# Substitutions in a minibinder against a transposase domain protein

The target is a transposase IS4-like domain-containing protein from Gammaproteobacteria.

Target sequence: MDAPIHSPGYSCLCKRGKTLDVQYRTKPTTQGFIDIVVDSTGLKVYGHGEWHTRKHRASKRRTWRKLHLAIDAASHDIVSAELSMVNVSDGEVLGDLLRSLRRNVDRVTGAGAYDTRDCYDEIAAKGAVARIPPRENAQYWEKGHPRNSAIILMHQFGLKHWKEKSGYHERSVAETGVYRFKQLTGDKLTSRTFNSQHTEVMIKAKVINTMNRLGMPEYR

Starting binder: MWKVRKIEAQLKDDKQSVVFEANGGKKQISFNKDGNLNIIMTDKDGEPWQYEFDIDKDDDYEIEYKEDKNLKLKIEIDKDRNLKIEVKEKQ

Backbone model:
Amino acid sequence: MDAPIHSPGYSCLCKRGKTLDVQYRTKPTTQGFIDIVVDSTGLKVYGHGEWHTRKHRASKRRTWRKLHLAIDAASHDIVSAELSMVNVSDGEVLGDLLRSLRRNVDRVTGAGAYDTRDCYDEIAAKGAVARIPPRENAQYWEKGHPRNSAIILMHQFGLKHWKEKSGYHERSVAETGVYRFKQLTGDKLTSRTFNSQHTEVMIKAKVINTMNRLGMPEYR
Amino acid sequence: MWKVRKIEAQLKDDKQSVVFEANGGKKQISFNKDGNLNIIMTDKDGEPWQYEFDIDKDDDYEIEYKEDKNLKLKIEIDKDRNLKIEVKEKQ
């Protein structure tokens, strides 16, 4: 399937930022295996150019990037982060989030936006098990694919039962982490270029992880 | 001296877009799933930019954009999501 959008900076900027910030600040266990939860959110950025809309004087114009986070379900540390343009799907970024990790990953939990072949391939390549809800109209994949059992459970018992049986509630750690990121560091990036914005995100993630080790309250 | 181009397209869903080059960068115009206008572009230095505008269903819109002193865009949107884009580019 061809993507209708071409962005010359997309893949280069993602790779550059990940190389600079791949450092583990915490080792919560000596075993090295972690369960992660992934999610994304929008961050505001400064815009460029002069815009004028004649039909709506109060028309809202938004300029933003998409922040993708991978969070250790046990420690709540941000273990991987990536910044993308808003037209990049969550699933397209999962591989970058996982490949930057130097930790062994046991399980990856994410919302239905990650229910794609590429996401399952990336999770399997990391040696992990996926916990991703299939879409209601999801089709079976090839025989033996791990996703098929989630579809069977969903069709027989419904999505709610699948969520309960799989332990999907752990995805709330990512929602909390996104909330904490915005509450402690703001919902706007002050850097003006994409590469600088990526660096700003990585610094903010390190600050949040440091606060986790110090036990600081999220209200500060 | 300004060179003028006109681009017309009808986008039927959020998977279609209009893509063109202007002022040394790629410009892409589409509607997202919410029906809002989404514009993704690169400038002449390769820096990516994105803008989203709220579009009320069944209204007509005219959006004007200036980049540097070298590019003027006029984007017209009717209620059927017909796009008319006028590209004025300094030579």

Every structure and binding effect described here is computed rather than measured.

## Mutant 1: K26Y/E52H

With K26Y/E52H, binding is expected to decrease relative to the starting design. Binder Lys26, on strand 3, has no steady target contact, whereas Glu52, on strand 5, pairs backbones with target Arg62 and forms a salt bridge to it. The mutant cannot be placed reliably. Losing that charge pair is a plausible cause, though neither substitution is isolated.

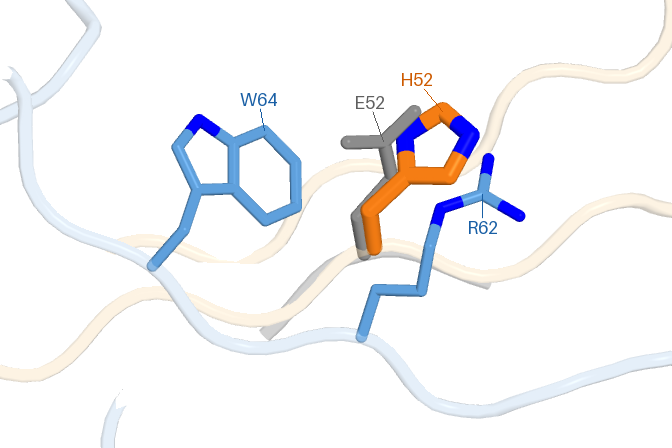
E52H beside target Arg62 and Trp64, with the old side chain gray, the new one orange and target residues blue. Only one of the repeated predictions is pictured each time, with dashes for its possible hydrogen bonds; the text counts only contacts that most of the models share.

## Mutant 2: E47K

Provided E47K is present, the binder's predicted hold loosens. Binder Glu47, on strand 5, rests against target Thr193 and hydrogen bonds to the backbone of Phe194. The lysine version has no dependable pose, perhaps because an amine cannot replace a carboxylate as a hydrogen-bond acceptor.

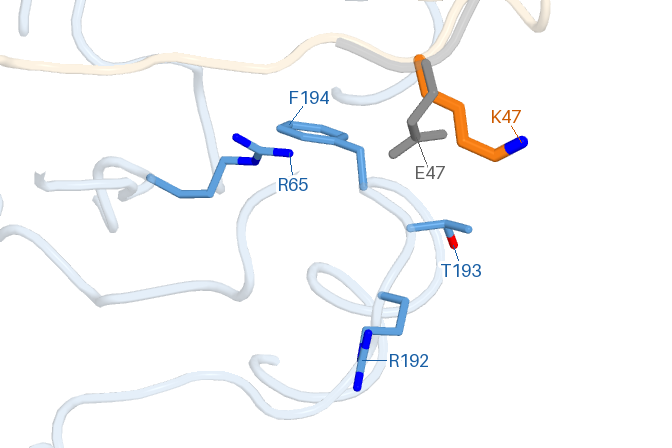
E47K laid onto the earlier design's pose, near target Arg192, Thr193 and Phe194.

## Mutant 3: Y65F

The prediction is that Y65F strengthens binding. Binder Tyr65, on strand 6, lies against target Gly49 and Trp51; phenylalanine keeps these contacts and adds His48. That histidine also gains packing from binder Met41 and hydrogen bonds from binder Tyr51 and Glu67. Removing the hydroxyl seems to let the binder settle more closely around it. Y65F is carried forward as the running best.

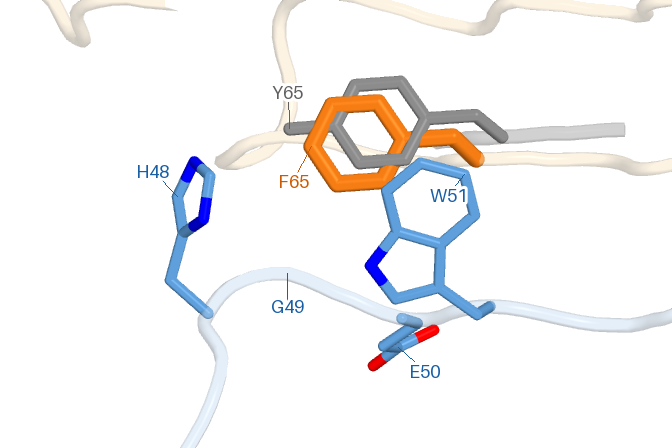
Y65F with target His48, Gly49, Glu50 and Trp51.

## Mutant 4: E67F

Relative to the running best, E67F is predicted to bind far worse. Binder Glu67, on strand 6, touches target His48 and hydrogen bonds to it. Phenylalanine cannot make that bond, which may explain why no convincing complex emerges.

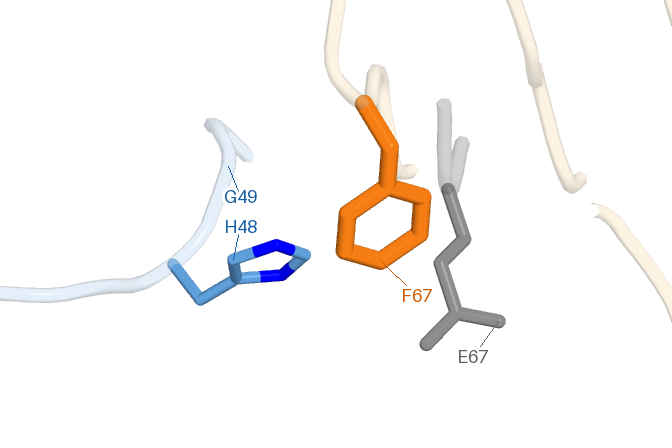
E67F next to target His48 and Gly49.

## Mutant 5: E62W/F65Y

Once E62W/F65Y is introduced, binding is expected to fall sharply. Binder Glu62, on strand 6, pairs backbones with target Arg54 and touches Lys55, while Phe65 lies against the target's His48 to Trp51 stretch. The mutant's placement is uncertain. Restoring tyrosine presumably gives up the earlier gain, and bulky tryptophan may add to the cost.

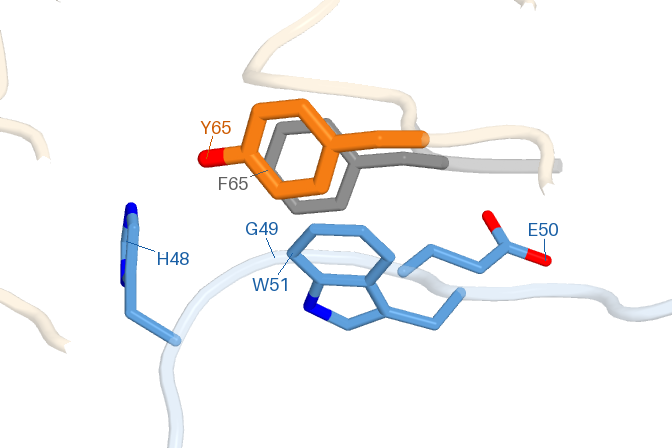
F65Y beside target His48, Gly49, Glu50 and Trp51.

## Mutant 6: P48F/D54E

With P48F/D54E present, the modelled hold becomes much looser. Binder Pro48, on strand 5, nestles against target Met85 and Phe194 and makes a backbone hydrogen bond to Arg65. Binder Asp54, in a loop, bonds to target Ser59 and Lys60 through its backbone and forms a salt bridge with Arg62. No trustworthy pose results. The charge is retained, so size or backbone geometry may be the trouble, at either site.

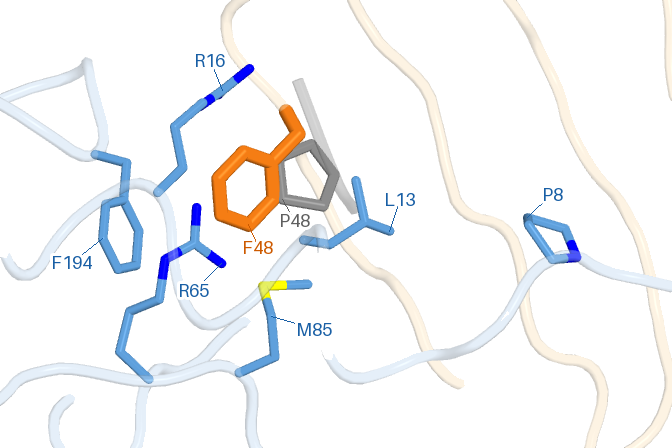
P48F among target Leu13, Arg65, Met85 and Phe194.

## Mutant 7: Y51A/K66Y

My expectation is that Y51A/K66Y greatly weakens binding. Binder Tyr51, on strand 5, contacts target Gly47, His48, Trp51, Arg61 and Thr63, hydrogen bonding to His48. Binder Lys66, on strand 6, only pairs backbones with target Glu50. The mutant finds no clear binding position. I suspect the missing Tyr51 ring, but the pair cannot establish that.

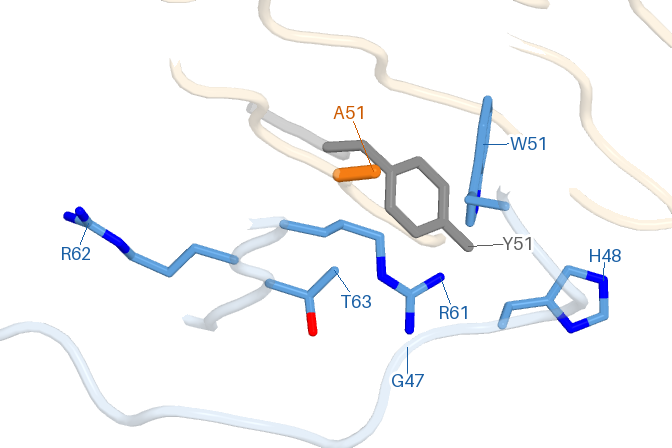
Y51A with target Gly47, His48, Trp51, Arg61 and Thr63.

## Mutant 8: E47K

Against the running best, which now carries Phe65, E47K is predicted to bind far worse. Again the pose is unreliable without binder Glu47, which contacts target Thr193 and Phe194. Besides removing an acceptor, lysine may bring positive charge too near target Arg192.

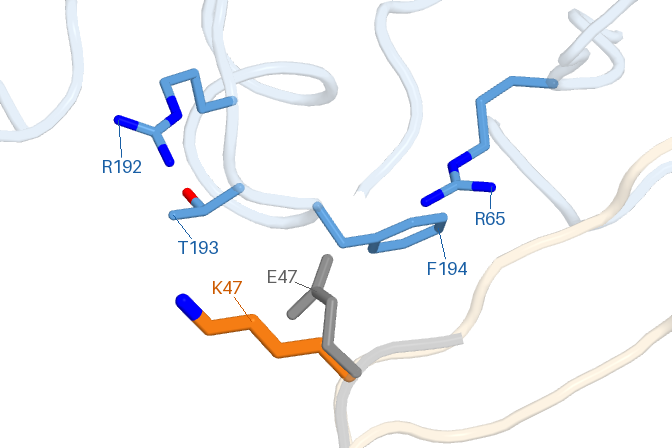
E47K near target Arg65, Arg192, Thr193 and Phe194.

## Mutant 9: D13S

Once D13S is made, binding is expected to stay about level. Binder position 13 sits in a loop with no lasting target contact as either aspartate or serine, so little effect makes sense. The substitution is not kept.

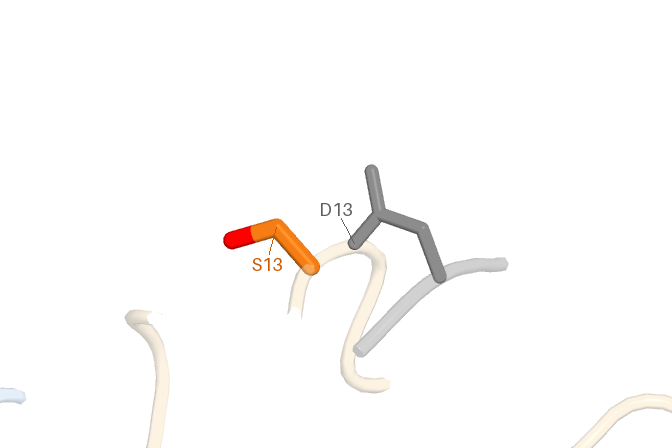
D13S, with no target residue close enough to draw.

## Mutant 10: Y61R/E67D

Provided Y61R/E67D is present, the predicted hold slackens greatly. On binder strand 6, Tyr61 leans on target Ser59 and Glu67 hydrogen bonds to target His48. The new arrangement is unresolved. Arginine may be repelled by nearby target Lys55 and Arg57, the shorter aspartate may not reach His48, or both.

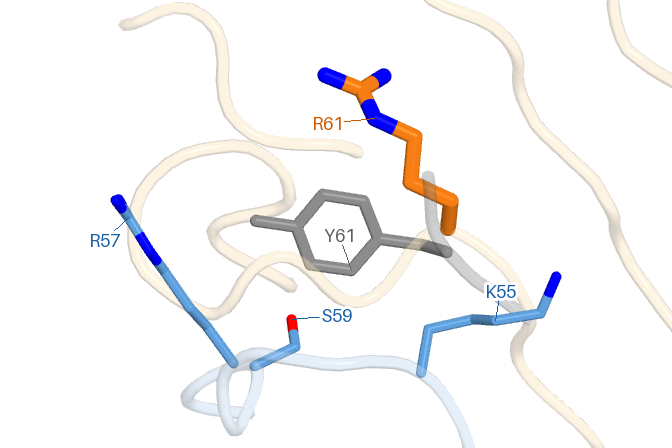
Y61R laid onto the earlier design's pose, near target Lys55, Arg57 and Ser59.

## Mutant 11: F53V/D54S

The prediction is that F53V/D54S severely weakens binding. Binder Phe53, on strand 5, packs against target Trp51 and Arg61, and neighboring Asp54 supplies a salt bridge to target Arg62. The mutant does not dock convincingly. Valine offers less packing surface and serine has no charge, so either could be responsible.

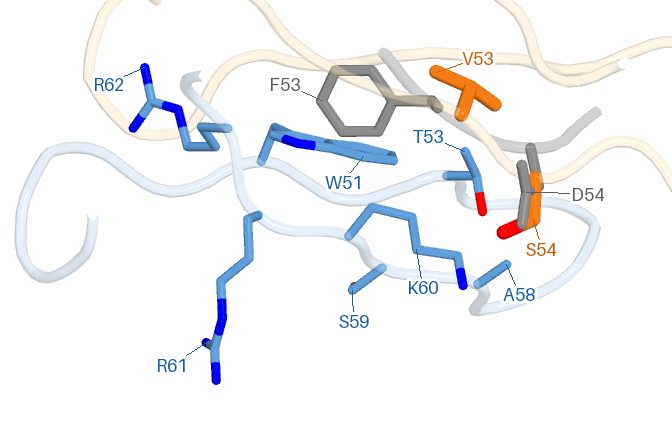
F53V/D54S with target Trp51, Ser59, Lys60, Arg61 and Arg62.

## Mutant 12: W49N

Relative to the running best, W49N is expected to bind much worse. Binder Trp49, on strand 5, covers target Gly47 and His48. With small, polar asparagine there is no credible pose, suggesting that this loop needs a broad surface against it.

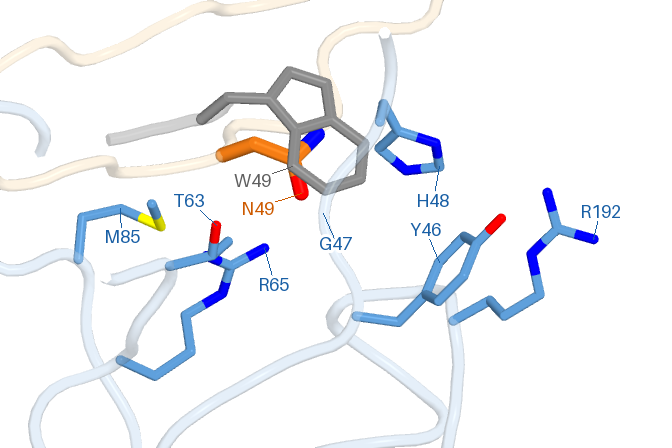
W49N near target Tyr46, Gly47 and His48.

## Mutant 13: E62K

With E62K, binding is expected to remain roughly the same. Binder Lys62 keeps the glutamate's backbone pairing with target Arg54, though it no longer touches Lys55 and puts like charges close together at Arg54. The backbone apparently matters more than the charge here. The running best keeps Glu62.

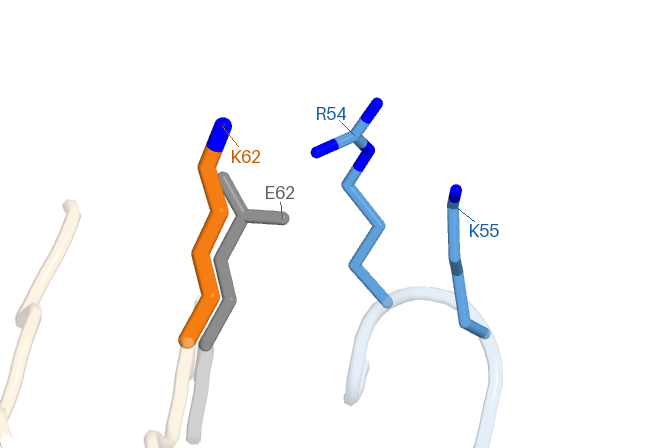
E62K beside target Arg54 and Lys55.

## Mutant 14: E8K/N38E

Provided E8K/N38E is present, the modelled hold tightens considerably. Neither original residue steadily touches the target. Now binder Lys8, on strand 1, grazes target Ala3 and Pro4, and binder Glu38, on strand 4, brushes target Val86. Binder Gln50 also regains a hydrogen bond to the backbone of target Trp64 that the starting design has. These modest changes do not explain so large a gain, and neither substitution can be credited alone. Both join Y65F in the running best.

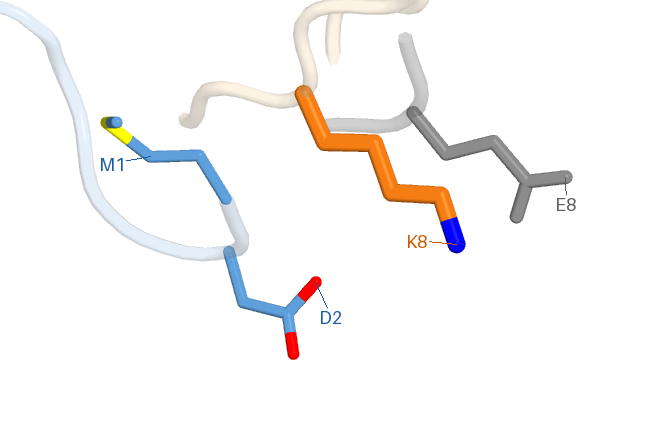
E8K near target Met1 and Asp2.

## Mutant 15: P48F/F53H

My expectation is that P48F/F53H weakens binding a great deal. Binder Phe48 retains proline's contacts with target Arg65 and Met85, but trades Phe194 for Cys12 and Leu13. Binder His53 still meets target Trp51 and Arg61. Elsewhere, binder Ile40, Met41 and Gln50 lose their contacts with target Asn87, His48 and Trp64, respectively. The larger ring at 48 may displace the binder, although the more polar His53 could also contribute.

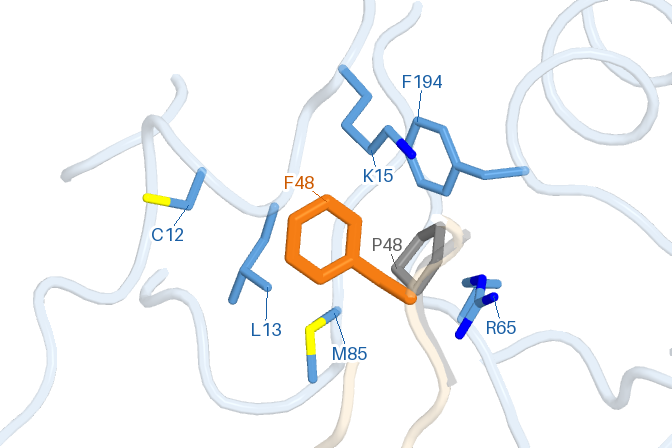
P48F with target Cys12, Leu13, Arg65, Met85 and Phe194.

## Mutant 16: M41Y

Compared with the running best, M41Y is predicted to bind worse. Binder Met41, on strand 4, packs against target His48 and Trp51. Tyrosine does too, adding hydrogen bonds to His48, and binder Asp54 picks up packing with target Lys60. However, binder Tyr51 and Glu67 lose hydrogen bonds to His48, and Phe65 no longer touches it. The tyrosine seems to gain its bonds at its neighbors' expense.

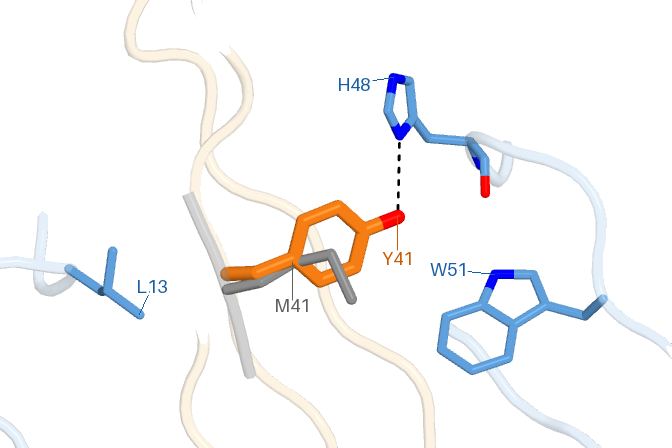
M41Y beside target Leu13, His48 and Trp51.

## Mutant 17: E52V

Once E52V is introduced, binding is expected to drop steeply. Binder Val52 preserves backbone pairing with target Arg62 but loses glutamate's salt bridge, and merely packs against target Trp64 instead of hydrogen bonding to it. Binder Gln50 loses its bond to Trp64 too. This points to the carboxylate as important, consistent with mutant 1.

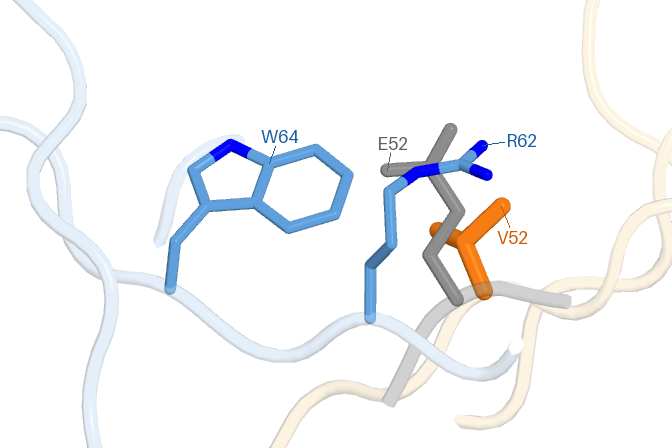
E52V beside target Arg62 and Trp64.

## The overall best design

Mutant 14 is the overall best, carrying E8K/N38E/Y65F. It is predicted to bind far better than the start, with a confidently modelled interface.

Final binder: MWKVRKIKAQLKDDKQSVVFEANGGKKQISFNKDGNLEIIMTDKDGEPWQYEFDIDKDDDYEIEFKEDKNLKLKIEIDKDRNLKIEVKEKQ

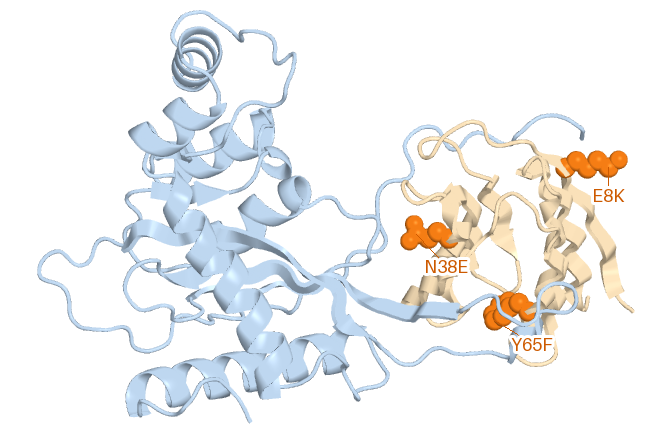
The final complex, with the target pale blue, the binder pale orange and side chains that differ from the start as orange spheres.

## What the target wants

The predictions favor backbone pairing along binder strands 5 and 6, with close packing around target His48 and Trp51. On the binder, that means tryptophan at 49, flexible methionine at 41, phenylalanine rather than tyrosine at 65, and a glutamate at 67 that reaches His48. They also favor binder Glu47 for the backbone of target Phe194, and Glu52 for target Arg62 and Trp64.

Binder Pro48, Tyr51, Phe53, Asp54 and Tyr61 look worth preserving, and Lys8 and Glu38 worth keeping together, though all that evidence comes from paired substitutions. Binder position 13 tolerates serine, and 62 tolerates lysine.

The predictions argue against removing the acids at binder positions 47, 52 and 67, shrinking its interface aromatics, or adding bonds to target His48 that displace existing ones.